Client: The target is gluconokinase from Pseudooctadecabacter: MKIVVMGVAGCGKTTLGVAAAQELEAVFIDADDLHPQDNIDHMSAGKPLTDEMRWPWLDACGEALRSHDRIVLGCSALRRSYRDHLRNYVPDFRLVYPRVTEETIRDRFKRRTGHFMPERLISSQFRTLEPPTIDENPILMPASLPVQRAARLVASIVLAK

The starting nanobody, numbered sequentially, is: QVQLVESGGGLVQAGGSLRLSCAASGSRFVILLMGWYRQAPGKQRDFLAVIVFDQDTDYADSVKGRFTISRDNAKNTAYLQMNSLKVEDTAVYYCAALRSFSDDLLYWGQGTQVTVSS

Folding the sequences together gives this model.
Amino acid sequence: MKIVVMGVAGCGKTTLGVAAAQELEAVFIDADDLHPQDNIDHMSAGKPLTDEMRWPWLDACGEALRSHDRIVLGCSALRRSYRDHLRNYVPDFRLVYPRVTEETIRDRFKRRTGHFMPERLISSQFRTLEPPTIDENPILMPASLPVQRAARLVASIVLAK
Amino acid sequence: QVQLVESGGGLVQAGGSLRLSCAASGSRFVILLMGWYRQAPGKQRDFLAVIVFDQDTDYADSVKGRFTISRDNAKNTAYLQMNSLKVEDTAVYYCAALRSFSDDLLYWGQGTQVTVSS
């Protein structure tokens, strides 16, 4: 049982991912914890990651998916090529996509945190985002569902198939 | 899990300065957005400032020009330098953190009291 919860910051991927892992008796792993030490050292020196530095990180994510029988991975995975890279490790993982608009994300951060999430970061993520297509067989999760209900729905869909 | 511990609060005279510190542990510090909030008695918790891992900063209009957020990645610590303090700055100040590309789950410190006397 291999599940990836994708999406932009604020979409609910960590909250949903943890709750779904609890329902499925799976481990939850946050992809942000899987950066290689070279990436950590680079960011500690005040430098943004390059695209070339993302591939070793995605390898670590793919290995985590492969090495656990029951796993929910929280990973932004905003580009199709990143998701395809993870499919090299686990071809049949289930993709969960909390579907939210840029307007909804901006409103969420404004209401919940005020201005904590800079507008430029929100815009950058939506410019990067390639929503999953039908051939990826995604579980599209409405933004309006409470997290516990969404988690039970994910578990029901995954266990039925 | 991220743990945050604030320090540097206290009593200060109006017009004075104070520096708050927030030590973070339990996660890789560089992937955190670090920020400060405050809560005066009977009020909602208000956003003050945020700093991103690339040193980008944003401020609430009420503190622009008086408060400066900074971070020291080697010490896993964020700072709030507060200058030209006013009585209305009296509040409990909270450090907050958000993982950069994670969910909207904020981590909170316990708070530190700042009291500005006239």

Consultant: All structures and effects on binding here are computed, reflecting how a predictive model judges the interface rather than any measurement.

Client: What does Leu98→Met do in the binder's CDR3?

Consultant: Computed binding goes up, so this becomes the parent. Like leucine, methionine lies against target Phe109 and Phe116, and its flexible chain may fit these rings better. The binder's Phe101 also gains a backbone hydrogen bond to target Asp32.

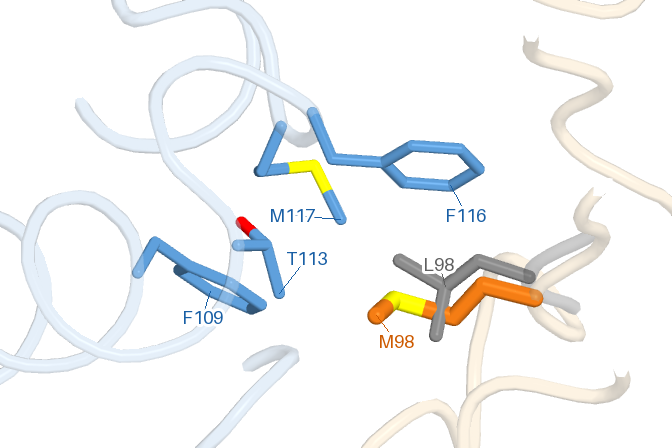
Leu98→Met near target Phe109 and Phe116, with the old side chain gray, the new orange and target residues blue. These views use one predicted model apiece and draw its polar contacts as dashes; a bond that most other predictions lack is treated as absent in the text.

Client: And Val50→Ile, in CDR2?

Consultant: It ranks far worse. Isoleucine keeps valine's contact with target Phe116 and reaches Pro118, while binder Val30 loses target Ser44. The extra bulk may shift how the nanobody sits.

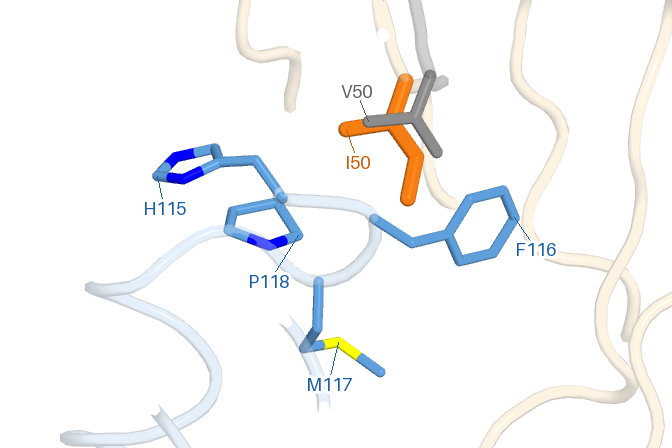
Val50→Ile beside target Phe116 and Pro118.

Client: What about Gly35→Gln + Val50→Leu?

Consultant: The modelled interface deteriorates sharply, and no reliable placement emerges. In the parent, CDR1's Gly35 grazes target Phe116 and Val50 rests against it. Enlarging both could crowd that ring, though their effects can't be separated.

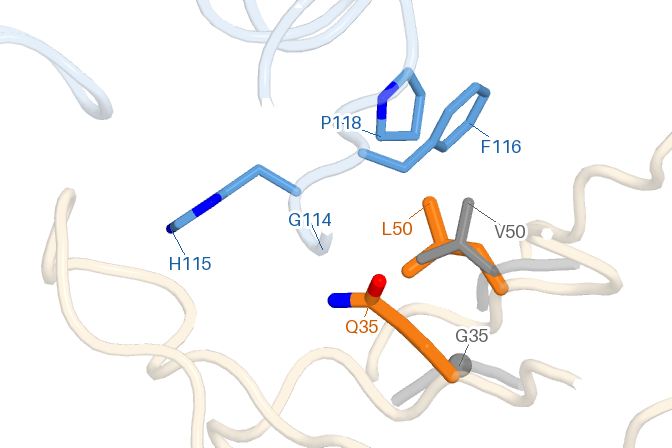
Gly35→Gln + Val50→Leu near target His115, Phe116 and Pro118.

Client: How does Val30→Tyr + Ser102→Gln fare?

Consultant: It is predicted to weaken binding. In CDR1, tyrosine keeps valine's contacts with target Ile40, Met43 and Ser44, but binder Arg28 loses target His35 and Ile40. In CDR3, serine's hydrogen bonds to target Thr14 and Asp30 give way to a Lys13 contact and a backbone bond to Thr14. Either swap could be responsible.

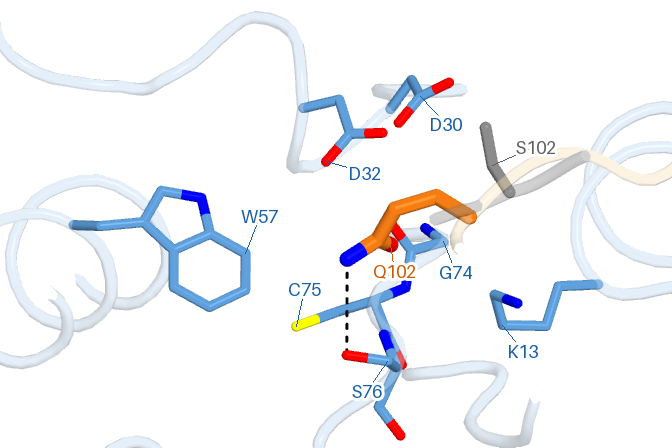
Ser102→Gln among target Lys13, Asp30 and Asp32.

Client: Suppose we make Ser102→Asp + Asp103→Ser?

Consultant: Computed binding goes down. Position 102 loses its hydrogen bonds to target Thr14 and Asp30, and position 103 trades contact with target Ala9 for glancing ones with Gly10 and Phe109. A carboxylate near Asp30 may be repelled, but that swap isn't isolated.

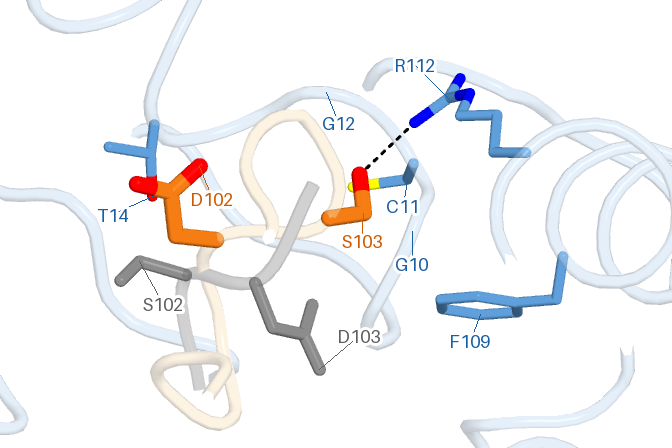
Ser102→Asp + Asp103→Ser near target Gly10, Thr14 and Phe109, with the old binder overlaid on the new pose.

Client: What happens with Phe101→Leu + Leu106→Ile in CDR3?

Consultant: The pair is predicted to be deleterious. Position 101 gives up backbone hydrogen bonds to target Lys13 and Asp32, instead bonding to Ala9's backbone and touching Met117. Leu106 lies against target Thr113 and Phe116, whereas isoleucine only skims Phe116. Either rearrangement might matter.

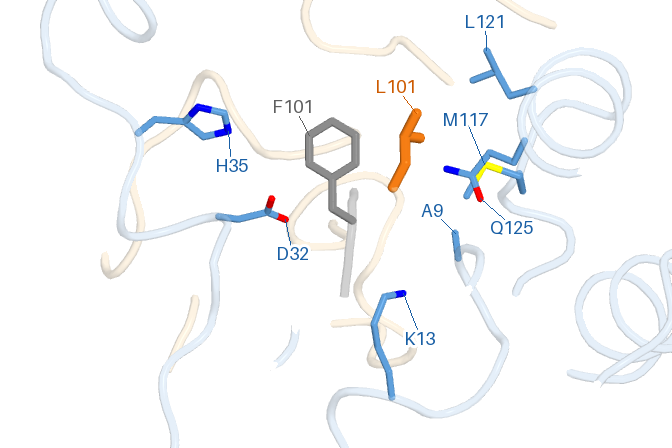
Phe101→Leu near target Ala9, Lys13, Asp32 and Met117.

Client: And Leu33→Met, in CDR1?

Consultant: It is predicted to be neutral, so the parent keeps leucine. Both side chains meet target Phe116 and Met117, suggesting that either nonaromatic hydrophobic chain serves.

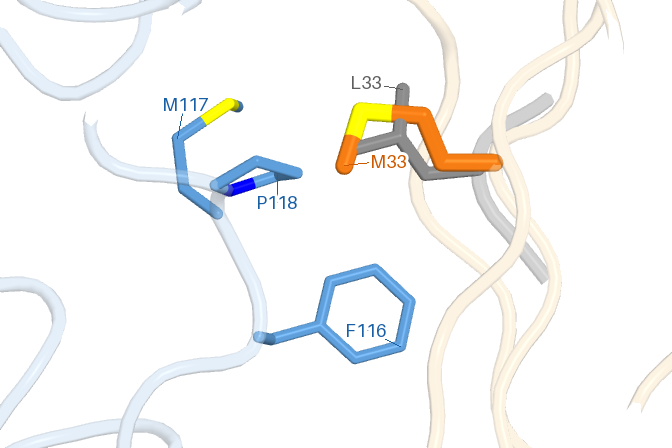
Leu33→Met beside target Phe116 and Met117.

Client: What of Phe101→Ala + Ser102→Gln?

Consultant: Computed binding is about unchanged, and neither swap is kept. Alanine retains the backbone hydrogen bond to target Lys13 but loses Asp32. Glutamine reaches further than serine, touching target Lys13, Asp30 and Asp32 and bonding to the backbones of Cys75 and Ser76. Gains and losses may cancel.

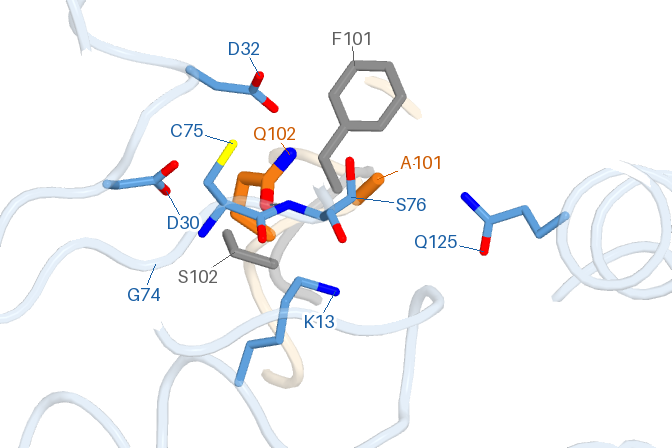
Phe101→Ala + Ser102→Gln near target Lys13, Asp32, Cys75 and Ser76.

Client: How about Leu105→Pro, also in CDR3?

Consultant: It is predicted to weaken binding greatly. Leucine only brushes target Thr15, and proline has no persistent partner. Yet binder Leu33, Val52 and Ser102 lose target Met117, Leu121 and Asp30, respectively. Proline's restricted backbone may distort the loop.

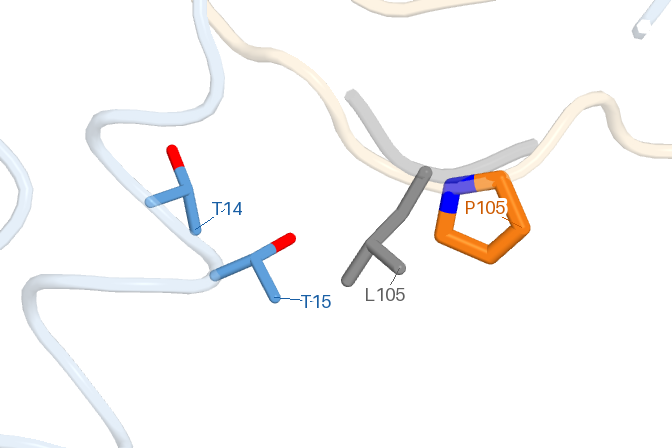
Leu105→Pro near target Thr14 and Thr15.

Client: What comes of Val50→Phe + Arg99→Asn?

Consultant: This design ranks much worse, with no dependable bound arrangement. Asparagine lacks the charge behind Arg99's salt bridges from CDR3 to target Asp30 and Asp33, and phenylalanine adds bulk where valine meets target Phe116. Either could suffice.

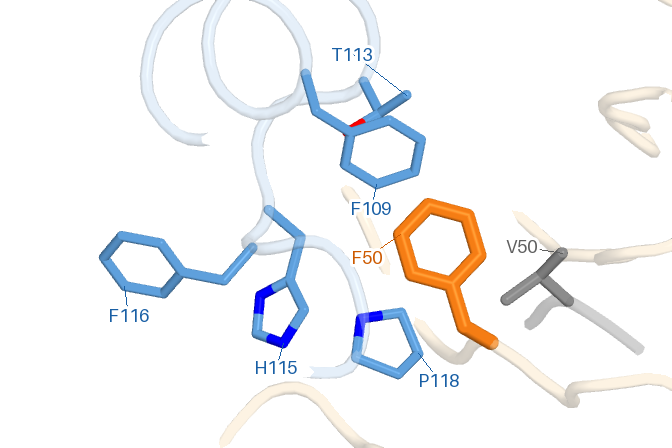
Val50→Phe near target His115, Phe116 and Pro118.

Client: And Gly35→Ala alone?

Consultant: The modelled interface deteriorates. Glycine's faint contact with target Phe116 disappears, binder Tyr37 loses its hydrogen bond to target Thr113's backbone, and binder Val52 loses target Leu121. Even a methyl group may disturb this region.

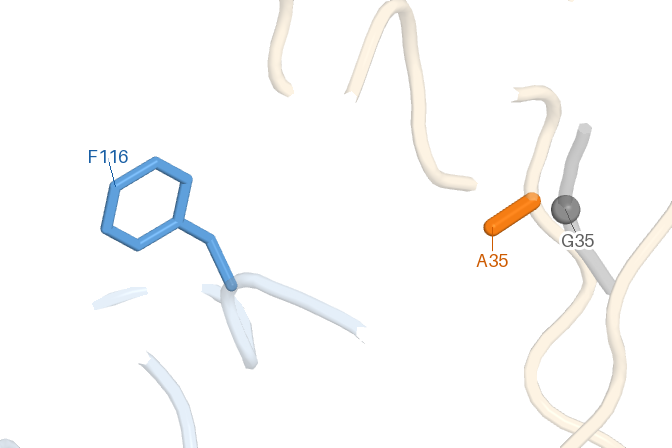
Gly35→Ala beside target Phe116.

Client: What does Phe101→Thr + Asp103→Ser do?

Consultant: It is predicted to strengthen binding, and both swaps enter the parent. Threonine keeps the backbone bond to target Lys13 and hydrogen-bonds to Asp32, a plausibly better neighbor for a hydroxyl than for a ring. Serine leaves target Ala9 and lightly touches Gly10 and Thr14, while binder Asp104 gains a bond to Thr14's backbone. Asp103→Ser also appears in a design that ranks worse, so the credit stays with the pair.

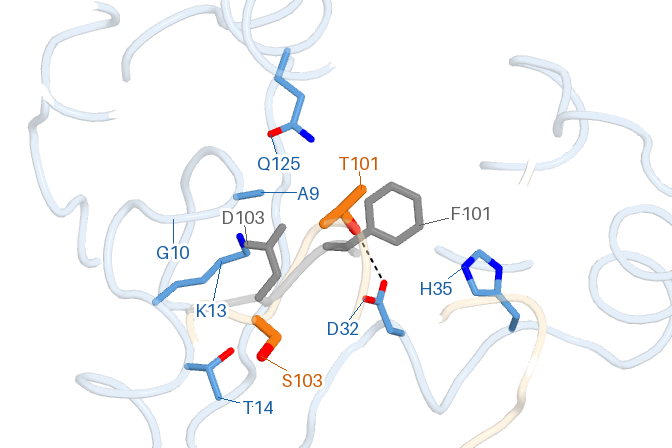
Phe101→Thr + Asp103→Ser near target Gly10, Lys13, Thr14 and Asp32.

Client: What about Gly35→Lys + Thr101→Asn?

Consultant: Computed binding drops. Lysine bonds to the backbones of target Gly114 and Phe116, but binder Leu33 and Tyr37 both lose Phe116, and Tyr37's hydrogen bond moves from target Thr113 to Gly114. Asparagine holds target Lys13 but loses Asp32. Both swaps may contribute.

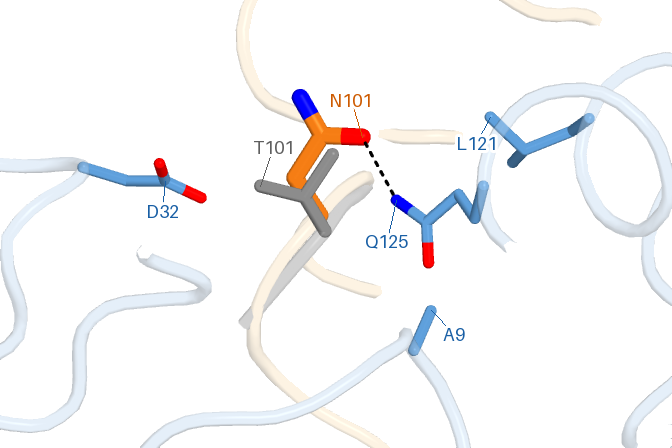
Thr101→Asn near target Asp32, Leu121 and Gln125.

Client: And Ser103→Arg?

Consultant: It is predicted to be strongly deleterious. Arginine makes firmer contacts than serine, touching target Ala9 and Met117 and pairing backbones with Gly10. However, binder Ser102 loses its hydrogen bonds to target Thr14, Asp30 and Asp32. Accommodating the long side chain probably displaces its neighbor.

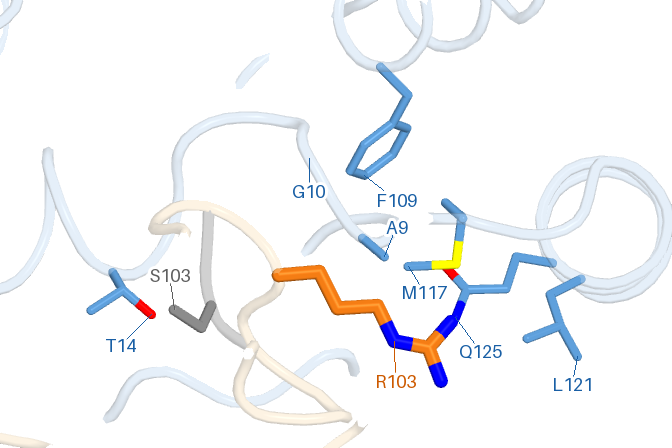
Ser103→Arg near target Ala9, Gly10 and Met117.

Client: How does Leu33→Tyr compare?

Consultant: Computed binding falls steeply. Tyrosine meets target Pro118 instead of Phe116 and Met117. Binder Tyr37 also loses Phe116, and binder Asp58 loses its salt bridge to target Arg120. The rigid ring seems too bulky for a space that accepts leucine or methionine.

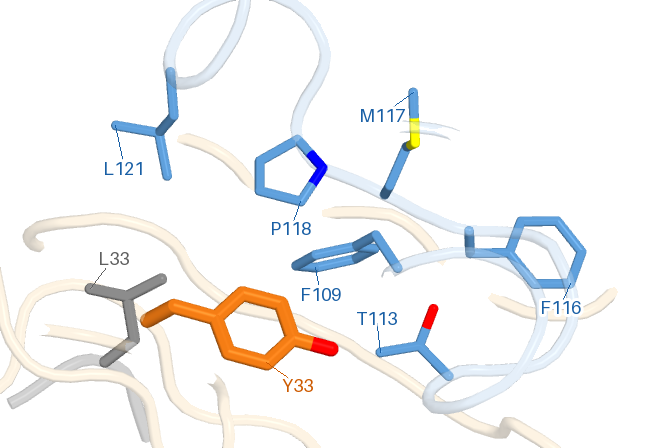
Leu33→Tyr near target Phe116, Met117 and Pro118.

Client: What about Leu106→Pro?

Consultant: It ranks about level, and leucine stays. Proline keeps target Thr113 and loses Phe116, while binder Leu105 picks up target Arg112, perhaps compensating.

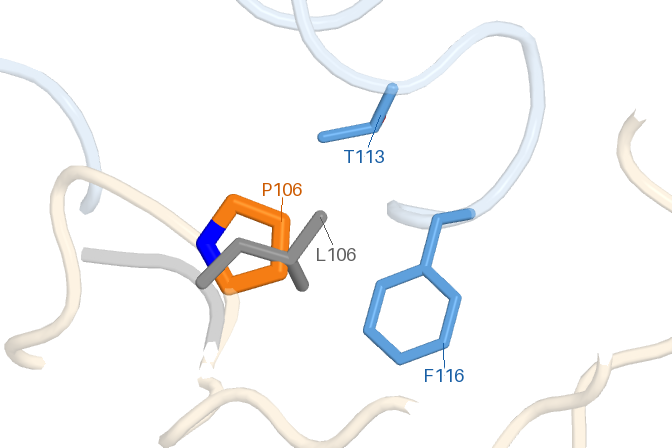
Leu106→Pro beside target Thr113 and Phe116.

Client: And Leu32→Gly + Asp58→Asn?

Consultant: The modelled interface improves greatly, making this the parent. Neither residue at CDR1 position 32 holds a steady target contact, and CDR2's Asn58 gives up the salt bridge to target Arg120, merely grazing His115. Elsewhere, binder Phe29 gains target His35 and Met43, and binder Phe53 gains Gly46, although binder Val30, Ile31 and Thr101 lose contacts. Glycine may let CDR1 resettle, but neither swap is isolated.

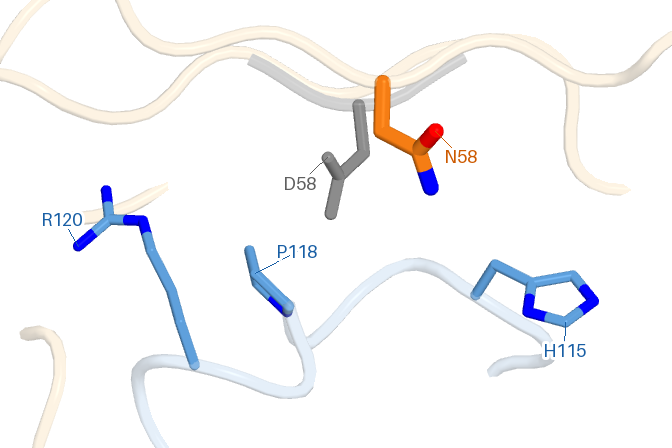
Asp58→Asn near target His115 and Arg120.

Client: What does Phe29→Leu do in CDR1?

Consultant: It ranks far worse. The ring rests against target His35 and Met43, whereas leucine hardly reaches Ser44. Salt bridges from binder Asp54 to target Arg120 and from binder Arg99 to target Asp30 also disappear. The aromatic surface may help anchor the whole pose.

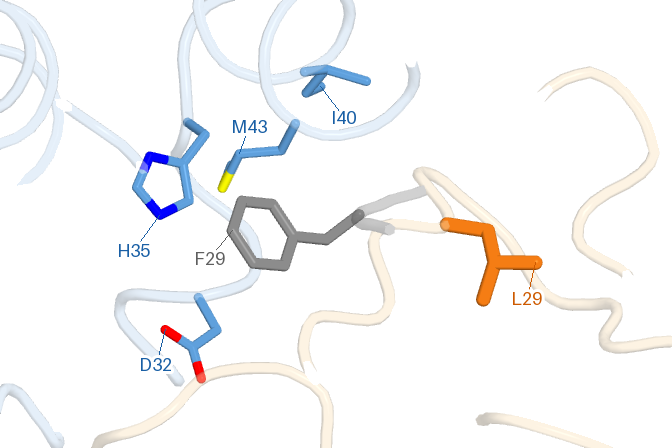
Phe29→Leu near target His35, Ile40 and Met43.

Client: Which design is best overall?

Consultant: The one carrying Leu32→Gly + Asp58→Asn + Leu98→Met + Phe101→Thr + Asp103→Ser. It ranks far better than the start, with a confidently predicted interface.

Its sequence is: QVQLVESGGGLVQAGGSLRLSCAASGSRFVIGLMGWYRQAPGKQRDFLAVIVFDQDTNYADSVKGRFTISRDNAKNTAYLQMNSLKVEDTAVYYCAAMRSTSSDLLYWGQGTQVTVSS

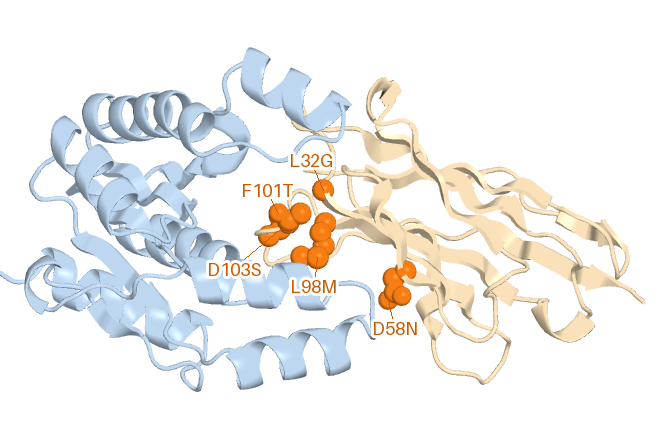
The final complex, with the target pale blue, the binder pale orange and side chains differing from the start as orange spheres.

Client: So what does this target want from a binder?

Consultant: The predictions favor a close hydrophobic fit around target Phe116, supplied by binder Leu33, Met98 and Leu106, framework Tyr37 and Phe47, and a compact Val50, with glycine at 35. At target Met43, they favor the aromatic ring of binder Phe29, accompanied by Val30 and Phe53.

The polar surface appears to suit complementary charges and small hydroxyl side chains. Binder Arg99 pairs with target Asp30 and Asp33, and binder Asp54 and Asp56 with target Arg120. The CDR3 serines and threonine at 100 to 103 lead into Asp104, which bonds to the target backbone from Gly10 to Thr14 and pairs with Lys13. These are modelled contacts, and several are never tested alone. Binder Gly32 and Asn58 are favored as a pair despite contributing little direct contact.

The predictions argue against enlarging binder positions 35 or 50, and against tyrosine at 33, leucine at 29, arginine at 103 and proline at 105. A swap that adds contacts of its own can still lower computed binding when other residues lose theirs.